Mutating a minibinder against a LytTR-type domain

The starting design is a minibinder that lays one strand and one helix against an HTH LytTR-type domain-containing protein from Chitinophaga caeni. Every structure here, and every gain, loss or tie in binding, is a computed estimate rather than a measurement.

Target sequence: MVERAHVRTGATGTVPPTAHPDIVLITRHYYVVIENIAYFYRDGNNVFIRLITSEDYILNQSLDAIEPRLDKRYFSRVPRYMIANHDAINAYHPLKQGKLGLTLRPEYREPVYVSKPTARKFKQWFEV

Starting binder: MSAKERFKEAMEEIARLLRQGGDPKEIALKVLADFGFDDIDNIKVEVEPDGDIITVEAYEYDPESEDEDGWVYIRAQILLIN

The binder's third strand pairs with the target's edge through backbone hydrogen bonds, from binder Q77, L79 and I81 to target I34, V32 and Y30 respectively. Its first helix covers target Y31 and V33, while an acidic loop meets target R69. Mutated residues always belong to the binder, and each variant is built on, and compared with, the best design so far.

We begin with D52I+R75I+I81A. D52 and R75 form salt bridges with target R69 and D71, and I81 nestles among target Y30, V32, I49 and Y57. Looking at this variant, the predicted verdict on binding is strongly unfavorable. No reliable placement emerges, perhaps because two charge pairs and much hydrophobic contact vanish together.

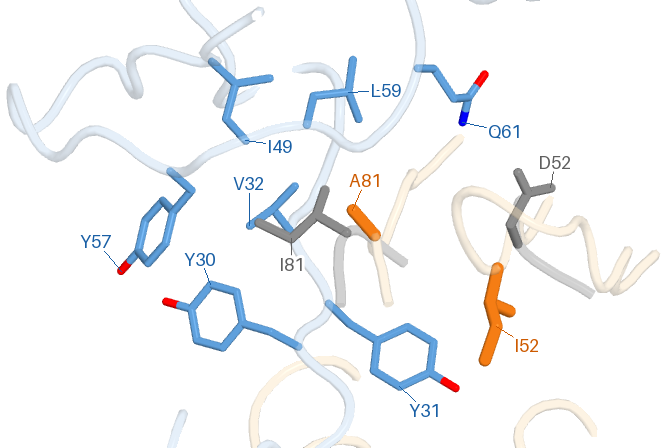
I81A and D52I on the earlier pose near target Y30, V32 and I49, with old side chains gray, new ones orange and target residues blue. Dashes in these pictures mark polar contacts in a single prediction; only those that persist from model to model count as bonds in the text.

In E12Q+R19L+L79Y, E12 hydrogen-bonds to target N36, R19 touches target Y30 and the Y31 backbone, and L79 rests on target I34. Predicted binding goes down sharply. The complex is too uncertain to read, though tyrosine may fit poorly in leucine's place.

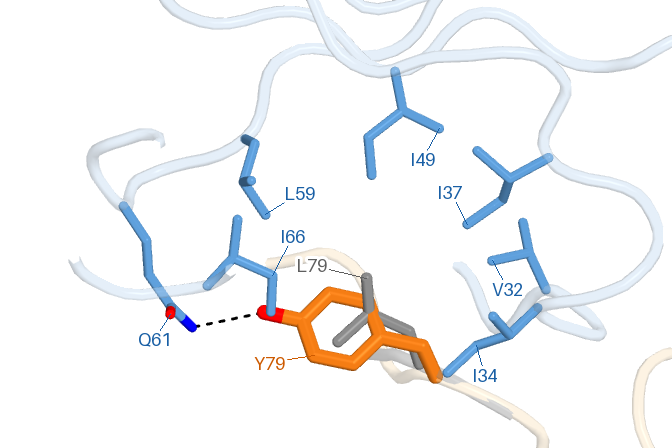
L79Y near target V32, I34 and I66.

D50S+Q77D+L80T replaces residues touching target R69, I34 and E35, and H29 and Y31, respectively. The interface is predicted to be far worse, with no dependable geometry. An aspartate near target E35 could be repelled, and threonine offers less hydrophobic surface than leucine.

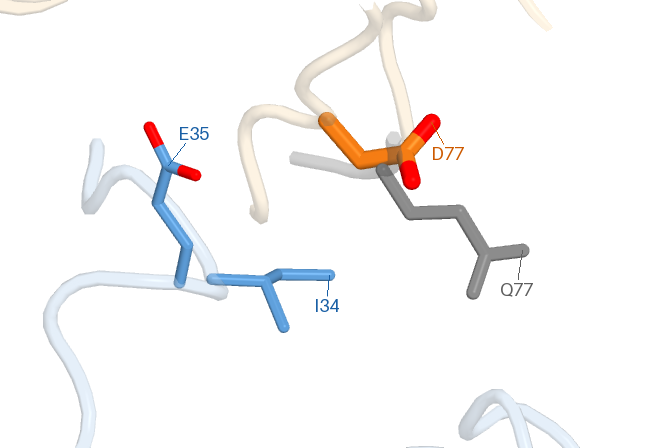
Q77D beside target I34 and E35.

A15H+R75M+I78V+I81L changes two neighbors of target Y31 (A15 and I78), the bridge to target D71 and the hydrophobic contact at I81. With these introduced, the modelled complex is much weaker. Its arrangement is unresolved, so no single mutation can be blamed.

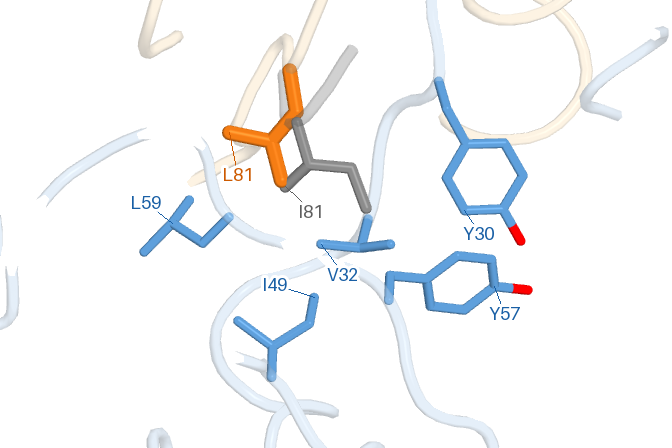
I81L on the earlier pose, among target Y30, V32 and I49.

In E48P+I54R+I78V+L79M, E48 pairs with target R69, I54 and I78 touch target Y31, and L79 touches target I34. The computed verdict is strongly unfavorable, and the binder finds no clear position. Losing an acid and putting a charge beside the tyrosine are plausible costs.

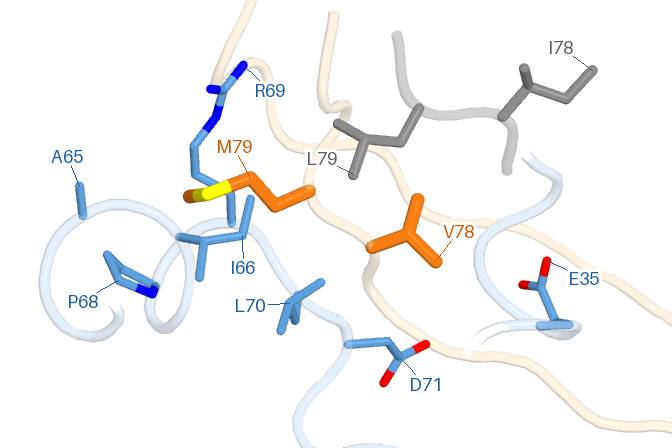
L79M and I78V on the earlier pose, with target E35, I66 and R69.

I53R+A76Y alters I53, which leans on target R69, and A76, which grazes target E35. Predicted binding goes down. The docking is uncertain, but the new arginine might repel the target's own.

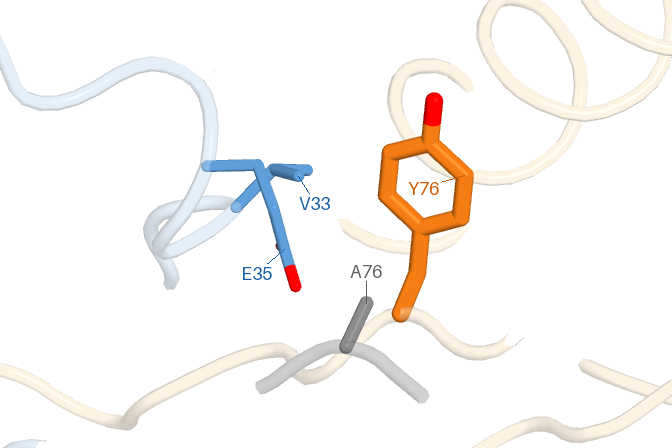
A76Y near target V33 and E35.

In L18I+G70E+L79F+L80N, L18 and L80 touch target Y31, L79 touches target I34, and G70 has no lasting contact. The predicted interface is far worse, and no trustworthy complex forms. Asparagine is polar and a poor strand former, which may contribute.

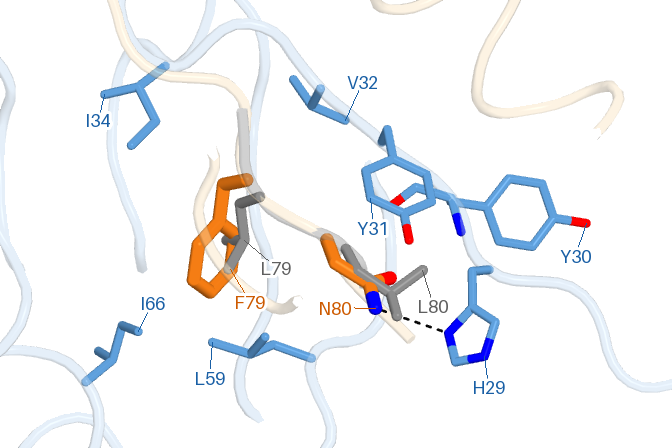
L79F and L80N near target H29, Y31 and I34.

D52E+I81V lengthens an acid facing target R69 and shortens the side chain beside target Y30, V32, I49 and Y57. The modelled complex is tighter, and this becomes the best design so far. E52 keeps the salt bridge and adds a hydrogen bond to target Q61, while V81 gives up only target Y57. The glutamate's reach is a likely reason, though it is not tested alone.

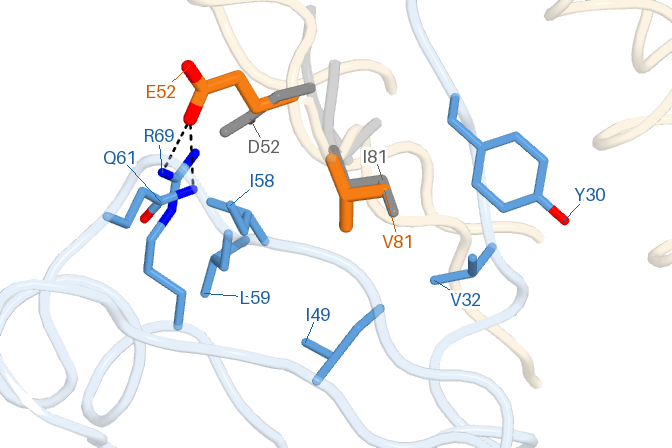
I81V and D52E with target V32, I49, Q61 and R69.

In A15V+R19N+Y61R, A15 touches target Y31, R19 touches target Y30 and the Y31 backbone, and Y61 makes no regular contact. The predicted verdict is favorable, so all three are carried forward. N19 keeps the hydrogen bond and also lies against target Y31, as does V15, although binder I78 loses target V33. A closer fit around the tyrosine may explain the gain.

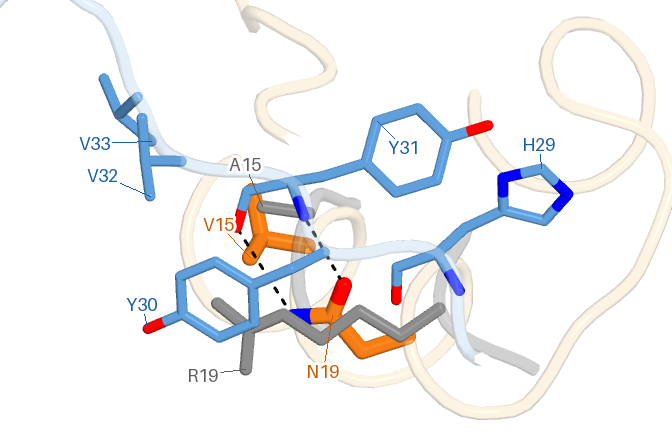
R19N and A15V beside target Y30 and Y31.

N19Y+V81T changes that asparagine on target Y30 and Y31, and the valine now touching target V32, I49 and L59. Predicted binding drops steeply. The binder shifts, and its I54 leaves target Y31. Y19 preserves the asparagine's contacts, but T81, despite an extra hydrogen bond to the target Y30 backbone, loses target V32 and L59. A hydroxyl probably suits this oily patch poorly.

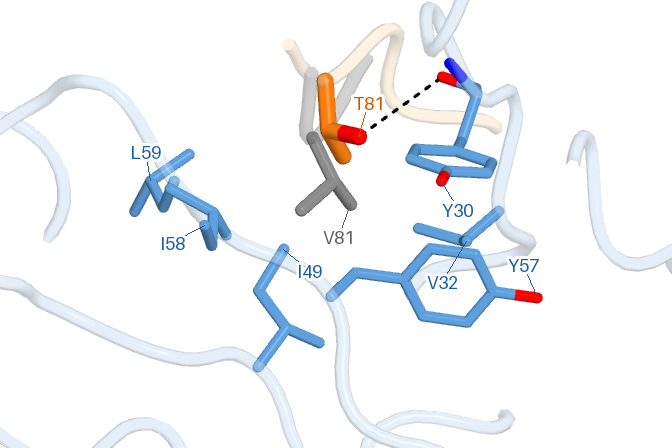
V81T among target Y30, V32 and I49.

E52D+A76M+I78L+L79R replaces residues at target Q61 and R69, E35, Y31, and I34, respectively. The interface is expected to be far worse. No credible placement remains, possibly because arginine brings charge to a hydrophobic surface.

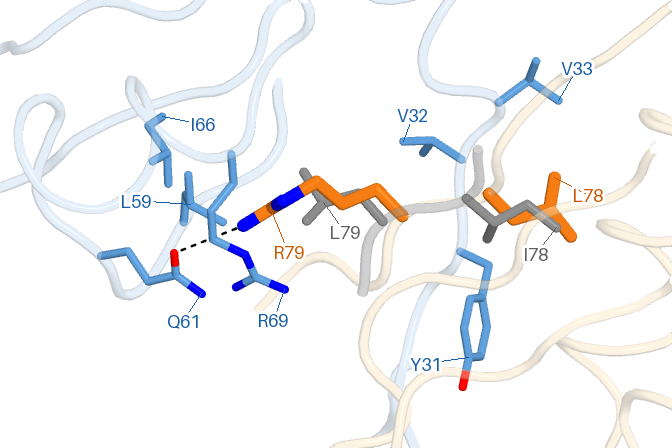
L79R and I78L near target Y31, V32 and I66.

In A28V+F35Y+A76G+V81I, the first two positions have no steady partner, A76 brushes target E35, and V81 touches target V32, I49 and L59. The modelled complex is tighter, and all four mutations stay. The restored I81 also reaches target Y30 and Y57, and binder V15 gains target V33. Isoleucine probably fills the patch better, though the other mutations may contribute.

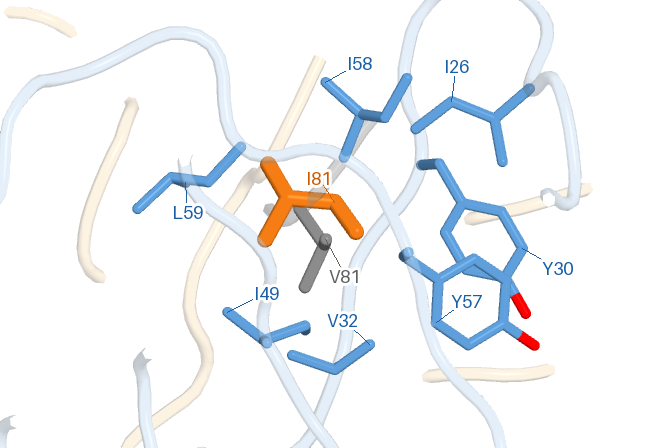
V81I among target Y30, V32, I49, Y57 and L59.

E12K+L79M changes E12, now only skimming target V33 and N36, and L79 on target I34. The computed verdict is strongly unfavorable. K12 holds no stable contact, whereas M79 keeps the strand pairing and target I34 and adds target F40 and I66. These contacts do not explain the loss.

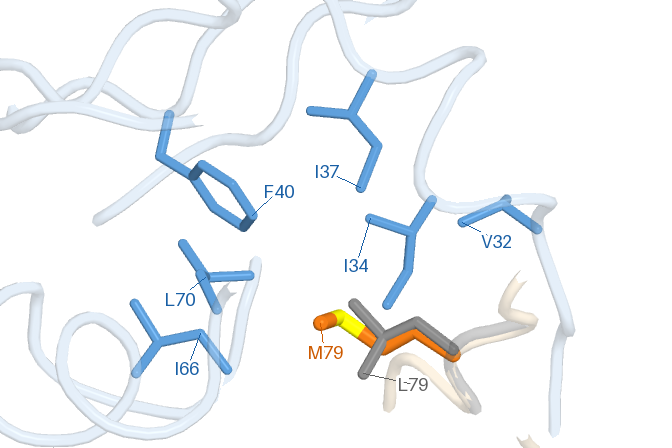
L79M with target I34, F40 and I66.

In L18G+R75Q+L79E+N82A, L18 covers target Y31, R75 pairs with target D71, L79 touches target I34, and N82 grazes target R28, Y30 and N60. Predicted binding falls a long way, leaving the arrangement undefined. Glycine may loosen the helix, and glutamate would be costly to bury.

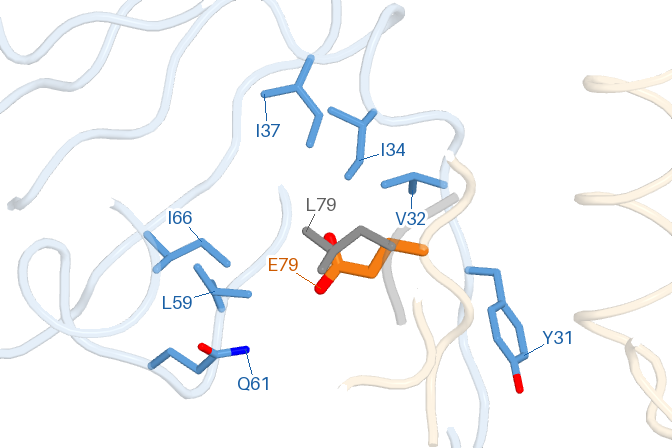
L79E on the earlier pose, near target V32 and I34.

E12T+D50Y+Q77W+I81Y changes the marginal E12, a bridge to target R69, and the strand residues paired with target I34 and Y30. The predicted interface is worse. The strand slides, so W77 pairs with target V32 and Y81 with target R28. W77 gains hydrophobic neighbors and T12 hydrogen-bonds to target Y31, but Y50 loses the bridge, and binder V15 and L18 lose contacts. The large rings may favor a poorer alignment.

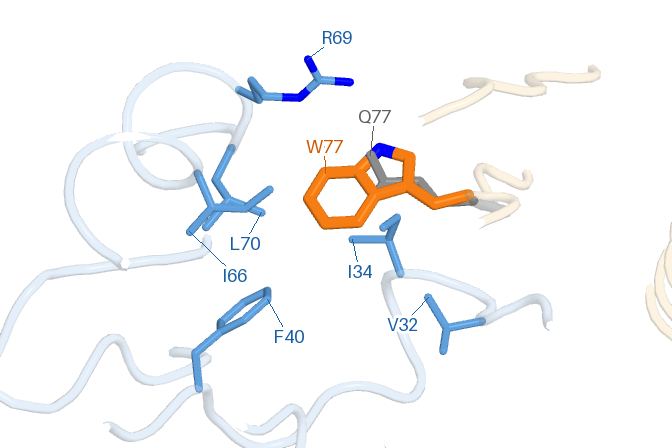
Q77W near target V32, I34, F40 and I66, with the old binder laid onto the new pose.

L18Y+N19E+I78K replaces three residues surrounding target Y31. The modelled complex is much weaker and has no settled geometry. Two new charges around an aromatic ring may be hard to accommodate.

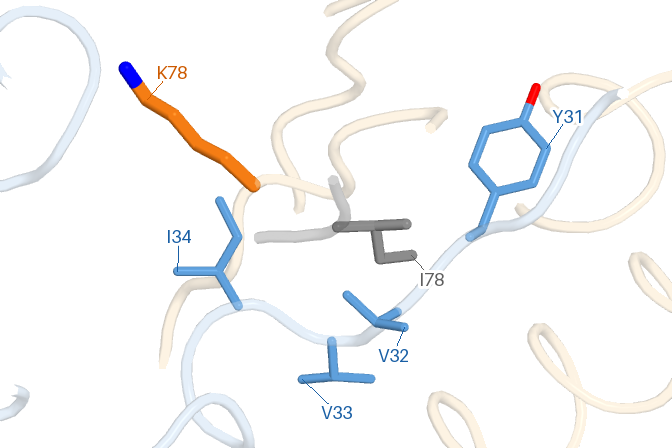
I78K on the earlier pose, beside target Y31 and V33.

In M11L+N19T+I78Q+L80F, M11 now only brushes target V33, while the others all touch target Y31. The predicted verdict is strongly unfavorable. The binder cannot be placed reliably, and a disturbed fit around the tyrosine is one possible cause.

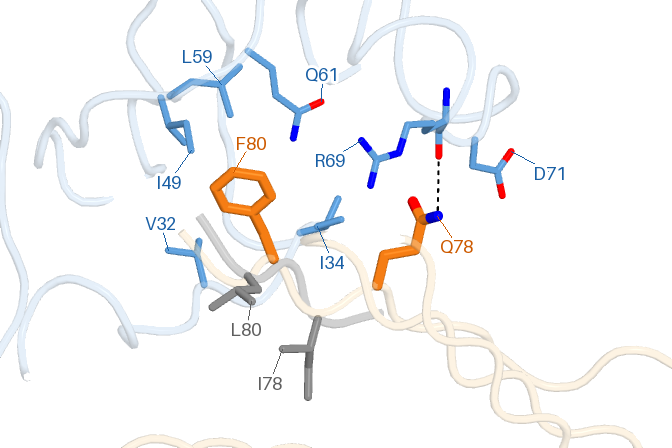
L80F and I78Q with target V32, I34 and I49.

L18R+E52D+I81A changes the leucine on target Y31, the acid linking target Q61 and R69, and the isoleucine in the patch around target I49. Predicted binding goes down sharply, with no convincing complex. Alanine probably leaves the patch underfilled, and arginine removes nonpolar cover from the tyrosine.

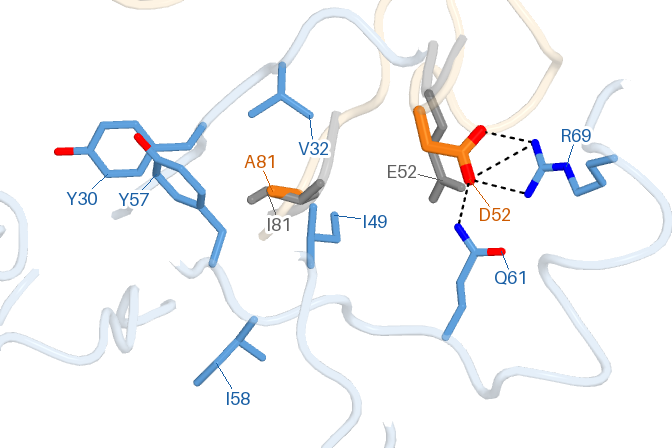
I81A and E52D with target V32, I49, Q61 and R69.

The best design overall carries A15V+R19N+A28V+F35Y+D52E+Y61R+A76G, with I81 back in place. It is predicted to bind far better than the start, through a confidently modelled interface.

Final binder: MSAKERFKEAMEEIVRLLNQGGDPKEIVLKVLADYGFDDIDNIKVEVEPDGEIITVEAYERDPESEDEDGWVYIRGQILLIN

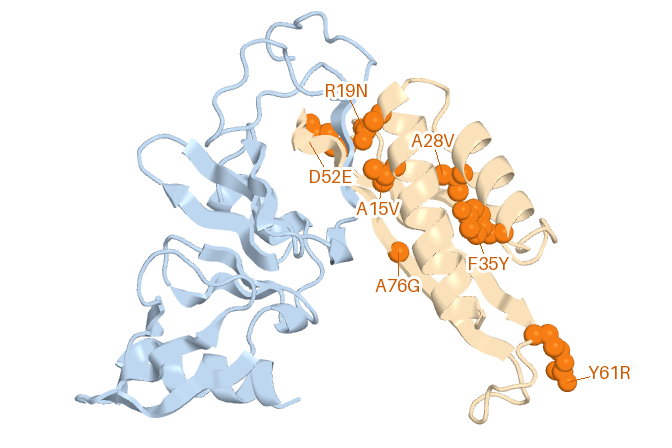
The final complex, with the target pale blue, the binder pale orange and side chains differing from the start as orange spheres.

Because mutations always come in groups, the preferences at single positions are inferences. The predictions favor a binder strand paired with target Y30, V32 and I34 through Q77, L79 and I81. Binder position 81 suits a branched hydrophobic side chain, isoleucine or valine, against target V32, I49 and L59, and no variant replacing binder L79 improves. Target Y31 is best surrounded by the binder's aliphatic V15, L18, I78 and L80, with N19 hydrogen-bonding to its backbone. Target R69 favors acids at binder positions 48, 50 and 52, where glutamate at 52 also reaches target Q61, and binder R75 complements target D71. The predictions discourage charged or polar replacements at the hydrophobic positions, large aromatics along the pairing strand, and removal of the salt bridges.